Side-chain requirements of a minibinder directed at ribosomal protein uL18

The target is taken from the large ribosomal subunit protein uL18 of Protochlamydia amoebophila: MINQANKTAKLRVKRAVRVRKHLRGTGLKPRLCVVKSNSHIQAQLIDDETGTTLGGTATFAKEYRNTEFCKKNKASARKLGEQIAEIAKSKNIKEVVFDRGPFKYHGILAELANAARAGGLQF

The starting design is a minibinder of 63 residues: GEEETEEEYRRRQYRITARFIYEAYGAGEITEEELARLLREFAPDDYREYRRLARYYYREFRQ

The predicted pose of the binder on its target:
């Protein structure tokens, strides 16, 4: 009993402090991070060296309010992919590191990524 | 690249996302109601802090 409780506690600590190499972006090759919630999609170009967002877009942005692009769906994902590629071009960013986070690479994420590639982003 | 724990990575991601949402609020692109909802959806640690502060200032901010 006591030995089992101690082993369980040690496993929890090891999981919390587990170190991994994570996808990281820079100012020249930022991390394209796509996040979904129940209602929205968000995409950001992140410089992990400074901990800042170089640019981003989302279905909750004012420009998409009252349009067909304000919802979590494939059409919105495609629009965000086009927008993030345009933002990257304006900042002379050609390559990114794509970070899908905990989400599967299909459906909405695939639509956004495909549109970003079609817009000229390399990843 | 630089290494970090799973928990450190998640917290860094939440802070970056919360900053993006707060910047949209500060620019007038979303309402205060949308700020709360978006923090709840995208940055749960930041949403909990937002709620904690809102309880102390409820009358000042929700009138």
């Amino acid at each position: 009993m006591i030995n089992q409780a101690n082993k369980t506690a040690k496993l929890r600590v090891k999981r919390a402090v587990r170190v991994r190499k994570h996808l990281r972006g820079t100012g020249l090759k930022p991390r394209l991070c796509v996040v979904k919630s129940n209602s929205h999609i968000q995409a950001q170009l992140i410089d992990d060296e400074t901990g800042t967002t170089l640019g981003g877009t989302a279905t909750f942005a004012k420009e998409y309010r009252n349009t067909e692009f304000c919802k979590k769906n494939k059409a919105s994902a495609r629009k965000l992919g086009e927008q993030i590629a345009e933002i990257a071009k304006s900042k002379n960013i050609k390559e990114v590191v794509f970070d899908r986070g905990p989400f599967k690479y299909h459906g909405i994420l695939a639509e956004l990524a495909n549109a970003a590639r079609a817009g000229g982003l390399q990843f | 690249g630089e290494e970090e724990t799973e928990e450190e990575y998640r917290r860094r991601q939440y802070r970056i996302t919360a900053r993006f949402i707060y910047e949209a609020y500060g620019a007038g692109e979303i309402t205060e109601e949308e700020l709360a909802r978006l923090l709840r959806e995208f940055a749960p640690d930041d949403y909990r802090e937002y709620r904690r502060l809102a309880r102390y200032y409820y009358r000042e901010f929700r009138q």

The site consists mostly of target strands and loops. It runs from a basic stretch (R20, R24, R31), across a face bearing V35, Q42, Q44 and I46, to the loop at S37 to H40 and the region around F60. The binder meets it with a short strand and its first two helices. All structures and outcomes described here are computational predictions, assessed at the interface, and none is measured. Each candidate is compared with the parent, the best design so far.

The first candidate carries F42→L in the second helix, where the phenylalanine rests against target V35, S37, H40, Q42 and F60. The prediction is probably a neutral change, and the parent stays. Leucine only grazes target V35, but binder A24 and I30 now reach target F60, which may compensate.

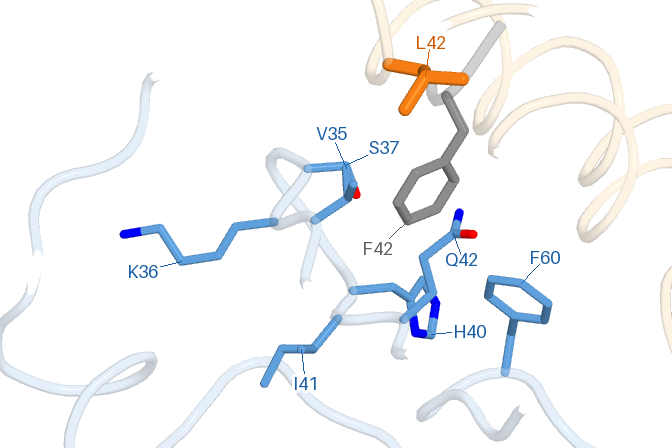
F42→L beside target V35, H40 and F60, with the old side chain gray, the new one orange and target residues blue. In every panel, a dashed line is a polar contact in that particular model; the text goes by what most predictions agree on, which may be fewer bonds.

F20→T replaces a ring in the first helix that lies across target Q42, Q44, G56, T57 and F60. In a word, predicted binding is worse. The candidate cannot be placed reliably, plausibly because a short, branched threonine cannot cover so broad a patch.

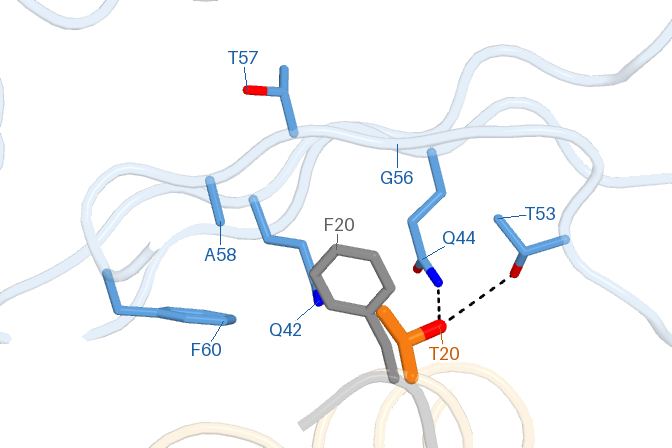
F20→T with target Q42, Q44, G56, T57 and F60.

T17→N alters a first-helix threonine that only skims target Q42 and Q44. Taken on its own, the mutation appears to favor predicted binding strongly, and this candidate becomes the parent. Asparagine hydrogen-bonds to those glutamines, and binder Q13 gains contact with target C33. An amide reaches farther than the threonine hydroxyl and offers separate donor and acceptor groups, which probably suits the target's own amides.

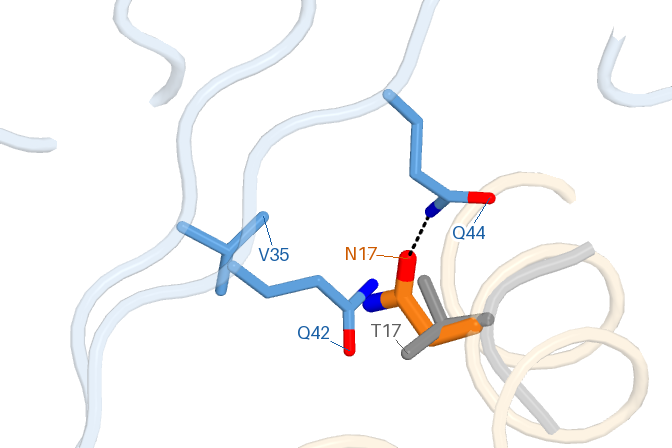
T17→N with target V35, Q42 and Q44.

The next candidate combines F20→Y, on the patch between target Q42 and F60, with E41→K, at a second-helix glutamate hydrogen-bonded to target S37 and S39. The model marks it as probably a far worse binder. Tyrosine shifts toward target T53 and bonds to the G56 backbone, while lysine scarcely reaches S39. Either the displaced ring or the lost bonds to the serines could be responsible.

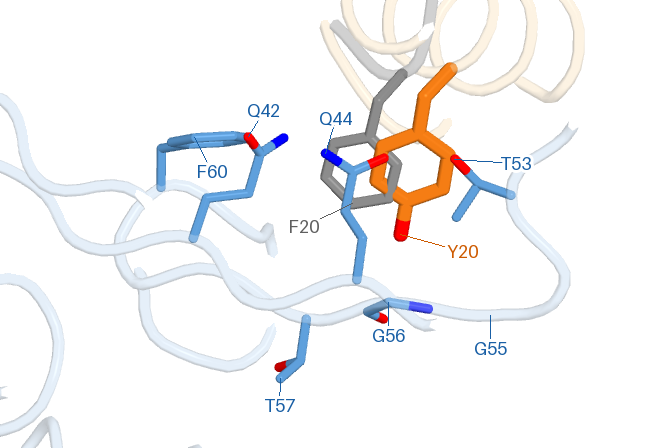
F20→Y with target T53, G56, T57 and F60.

T5→S changes a strand residue that touches target V17, and E49→N a third-helix residue with no lasting target contact. Summed up in a word, the computed result is worse. Serine only brushes target R18 and H22, N49 stays clear, and binder N17 loses its bond to target Q42. Threonine's branching may support both the strand and the valine contact, although neither mutation is isolated.

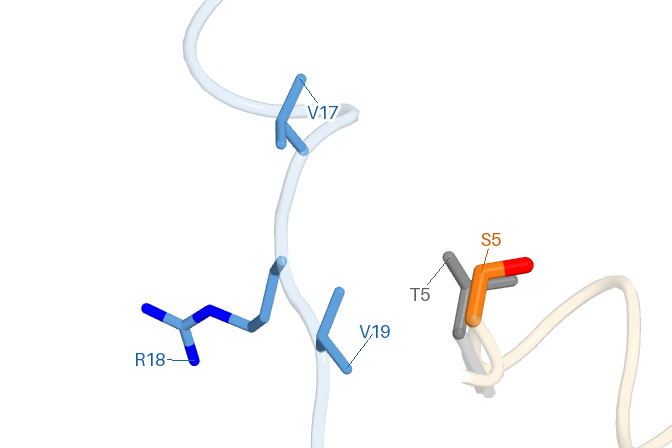
T5→S with target V17, R18 and V19.

N17→S shortens the residue bonded to target Q42 and Q44, and comes with D46→N in a loop that makes no steady contact. Taken together, they appear to disfavor binding in the model. Serine keeps the bond to Q42 but not Q44, and N46 remains unengaged. Serine is probably too short to span the glutamines, much as threonine is, though the loop mutation may contribute.

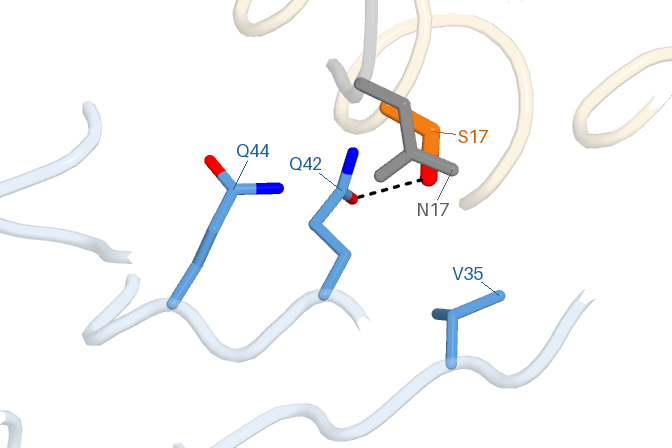
N17→S with target V35, Q42 and Q44.

Q13→S trims a first-helix glutamine that hydrogen-bonds to target R31 and lies against C33. The prediction is probably a weaker binder. Serine hardly meets R31, and binder N17 loses its bond to target Q42, suggesting that this position needs length as well as polarity.

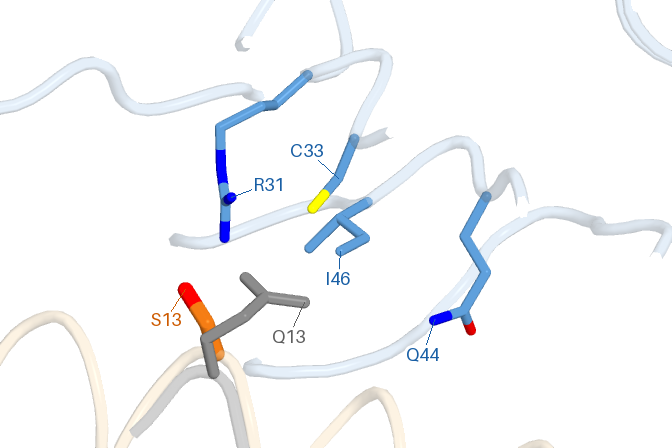
Q13→S with target R31, C33, Q44 and I46.

Q13→E gives the same neighbor of target R31 and C33 a negative charge while keeping its shape. The one-word prediction is worse. Glutamate forms a salt bridge with R31, but also sits near target D48 and D99. Repulsion from these acids probably outweighs the new pairing, a cost that neutral glutamine avoids.

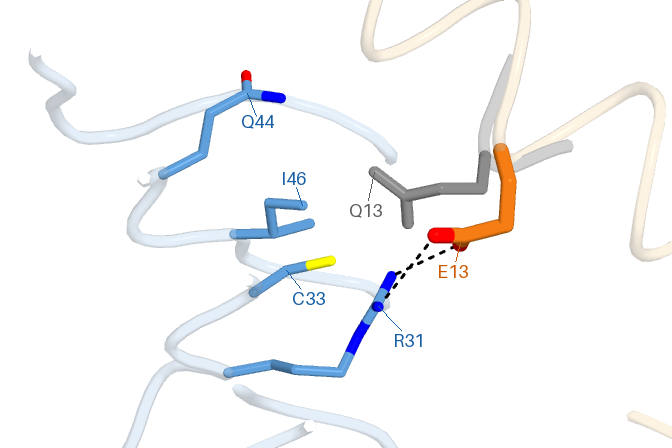
Q13→E with target R31, C33, Q44 and I46.

G1→Y changes the binder's unengaged first residue, while E41→Y replaces the partner of target S37 and S39. As a pair, they appear to disfavor predicted binding strongly. No dependable bound arrangement emerges. A bulky ring may fit poorly against the serine loop, but there are no contacts to confirm this.

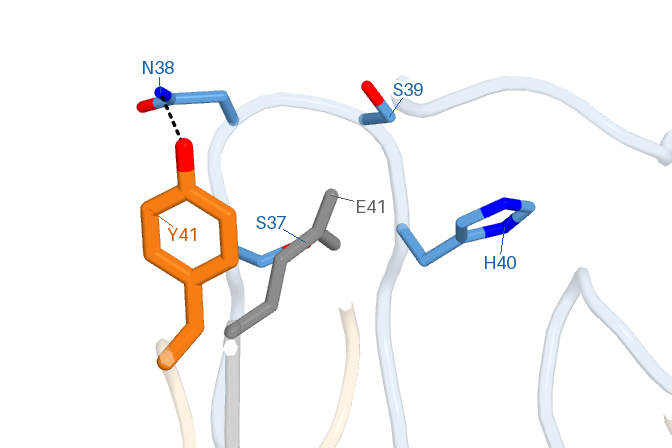
E41→Y with target S37, N38, S39 and H40.

G1→Q, at the same free end, accompanies E4→W. This strand glutamate pairs its backbone with target R20, touches H22 and forms a salt bridge with R24. The candidate is computed to be probably a much poorer binder. Q1 stays free, and tryptophan lies against target R24 and D48 without the backbone pairing or salt bridge. Binder R12 also loses its bridge to D48. Added bulk seems a poor substitute for these polar links.

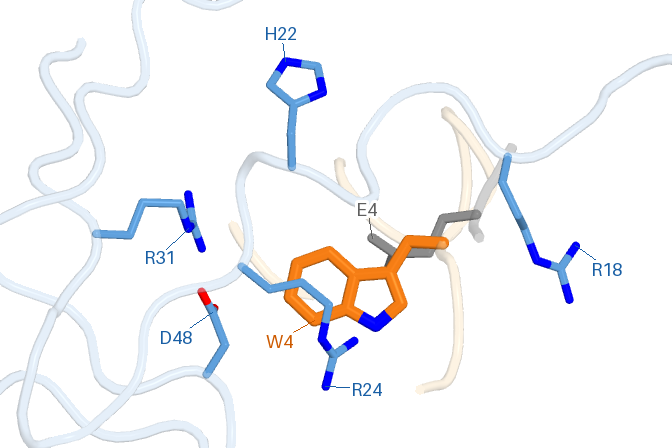
E4→W with target H22, R24 and D48.

E3→I changes a strand residue resting on target V19. It comes with R12→Q, at a first-helix arginine that pairs with target D48 but lies near the like charges of R24 and R31. Put briefly, expected binding is far worse. Isoleucine makes only glancing contact with V19, as does glutamine with target G51. The salt bridge may be worth more than the relief from repulsion, although the mutations cannot be separated.

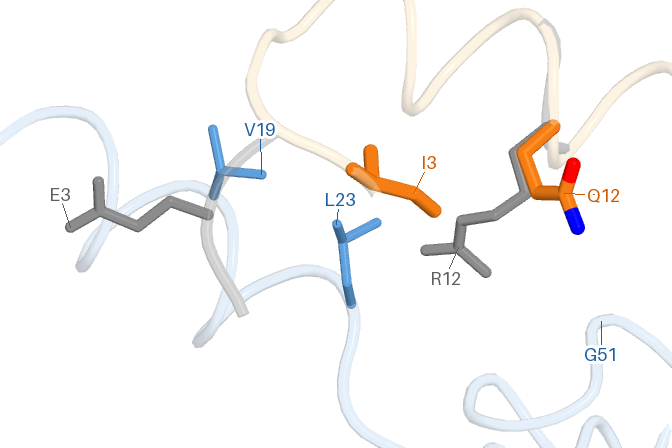
E3→I and R12→Q with target V19, L23 and G51, the old binder superimposed on the new pose.

F20→L and E41→Y alter, respectively, the ring spanning target Q42 to F60 and the glutamate bonded to target S37 and S39. Together they appear to weaken modelled binding greatly. The binder's placement becomes uncertain, so contacts offer no explanation, but the result agrees with earlier candidates mutated at either position.

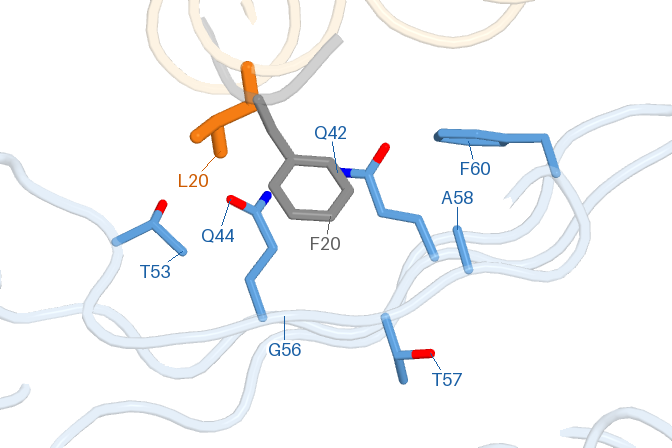
F20→L with target Q42, Q44 and F60, the variant superimposed on the earlier design's pose.

F42→M replaces the ring beside target V35, S37, H40, Q42 and F60, and A43→Y enlarges the adjacent loop residue, which has no regular contact. The prediction is probably a far worse binder. Methionine keeps V35 and S37, tyrosine grazes V35 and Q42, and binder Q13, N17 and R19 lose contacts. Since leucine is tolerated at position 42, the bulk at 43 is a plausible but unproven cause.

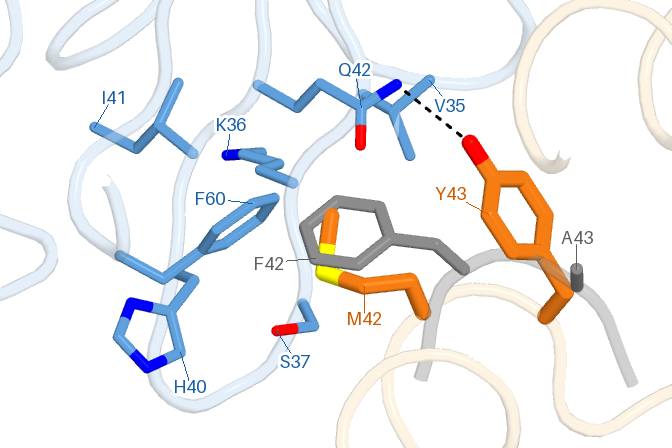
F42→M and A43→Y with target V35, S37, Q42 and F60.

Y9→I removes a first-helix tyrosine that leans on target R20 and hydrogen-bonds to R31 and D99, while F42→Y adds a hydroxyl to the ring near target V35 and H40. In short, the computed outcome is much worse. The model settles on no trustworthy complex. Isoleucine cannot make the tyrosine's side-chain bonds, which may matter, but the new hydroxyl could also be at fault.

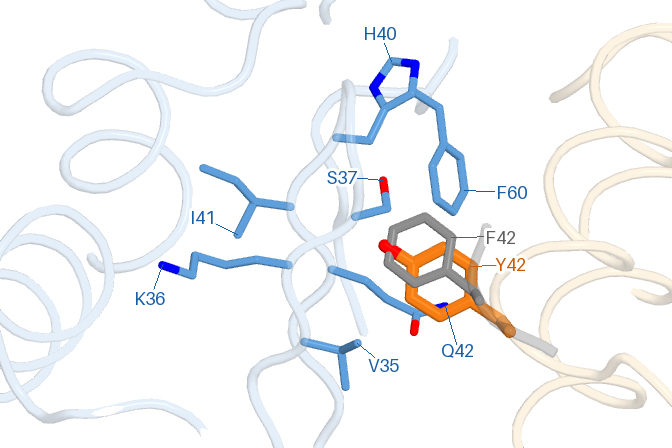
F42→Y with target V35, S37, H40 and F60.

E4→D shortens the strand residue that engages target R20, H22 and R24. By itself, it appears to disfavor predicted binding. Aspartate keeps the backbone pairing with R20 but loses the H22 contact and the R24 salt bridge. The charge apparently helps only when the side chain is long enough to deliver it.

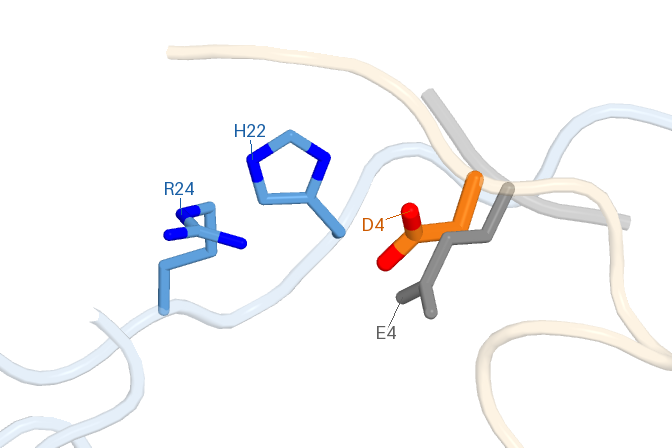
E4→D with target H22 and R24.

E4→F and R12→N replace the salt-bridge partners of target R24 and D48, respectively. The model indicates probably a much weaker binder. Its position on the target is unresolved, and the removal of these charge pairs is a reasonable but unconfirmed explanation.

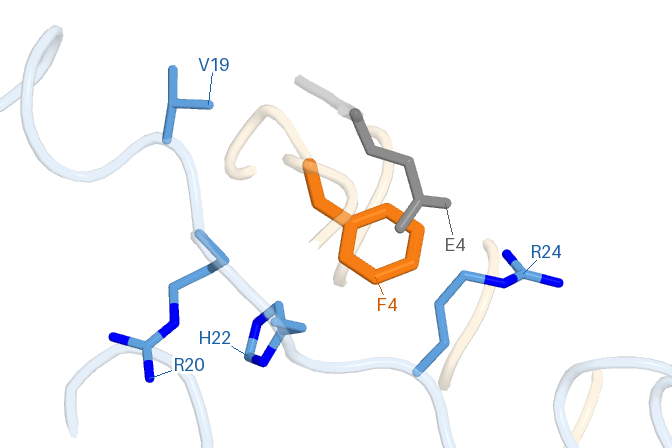
E4→F with target V19, R20, H22 and R24.

F42→E puts an acid in place of the ring that meets target V35, S37, H40, Q42 and F60. In a word, the prediction is neutral, and the parent is retained. Glutamate keeps only V35, and binder E34 loses its salt bridge to target R65. As with leucine, binder A24 and I30 close on target F60, perhaps offsetting the losses.

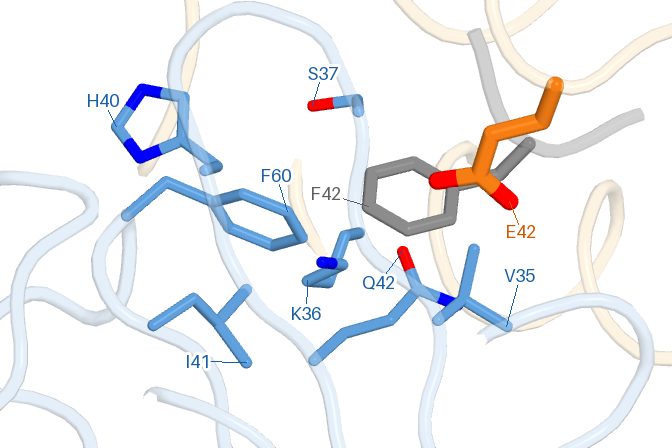
F42→E with target V35, S37, H40 and F60.

G1→S and Y47→S change loop residues that have no persistent contact with the target. Taken together, they appear to favor binding in the model, and both join N17 in the new parent. Neither serine engages the target. Elsewhere, binder I21 meets target F60 and binder E41 bonds to the target S39 backbone, while N17 trades its hydrogen bond to target Q42 for simple packing and binder R19 loses its bond to target G51. The effect is presumably indirect, and the contacts do not clearly explain it.

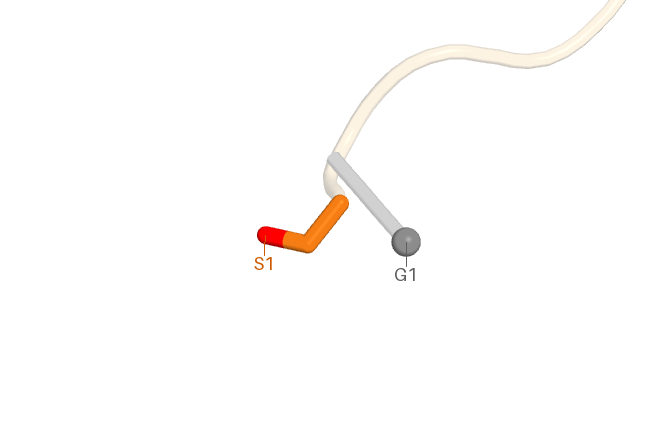
G1→S, with no target residue near enough to be drawn.

F42→M is now paired with A43→L. In this parent the ring touches target V35, K36, S37, H40, Q42 and F60, and the alanine has no steady partner. The prediction is probably a worse binder. Methionine retains V35 and Q42, leucine finds no partner, and binder I21 loses target F60. Enlarging residue 43 may again disturb the loop, though methionine is never tested alone.

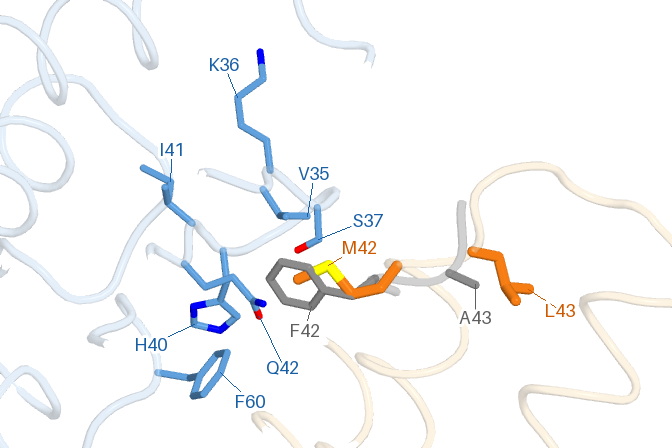
F42→M and A43→L with target V35, Q42 and F60.

The best design overall carries G1→S, T17→N and Y47→S. It has a confidently modelled interface and is predicted to bind far better than the start: SEEETEEEYRRRQYRINARFIYEAYGAGEITEEELARLLREFAPDDSREYRRLARYYYREFRQ

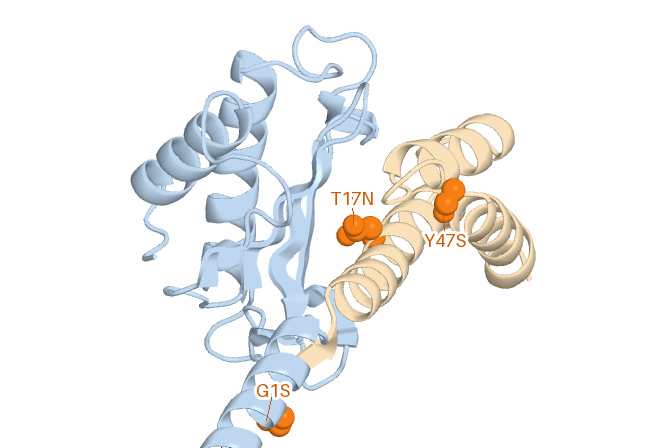
The final complex, with the target pale blue, the binder pale orange and side chains that differ from the start as orange spheres.

At the center of this site, the predictions favor neutral amides of sufficient reach: binder N17 against target Q42 and Q44, the clearest single gain, and binder Q13 against target R31, where a shorter or acidic side chain fares worse. They also favor phenylalanine at binder position 20, over the patch leading to target F60, and a full-length glutamate at position 4, pairing with the target strand and reaching R24. Binder Y9, R12 and E41 appear worth keeping as polar partners for target D99, D48 and the serine loop, although that evidence comes only from combined mutations.

Binder position 42 accepts leucine or glutamate despite the ring's broad contacts, and serines at positions 1 and 47 are favored as a pair. The predictions argue against shortening the polar side chains that bridge the interface, placing an acid at position 13 near target D48 and D99, and, less certainly, adding bulk at binder positions 4, 41 and 43.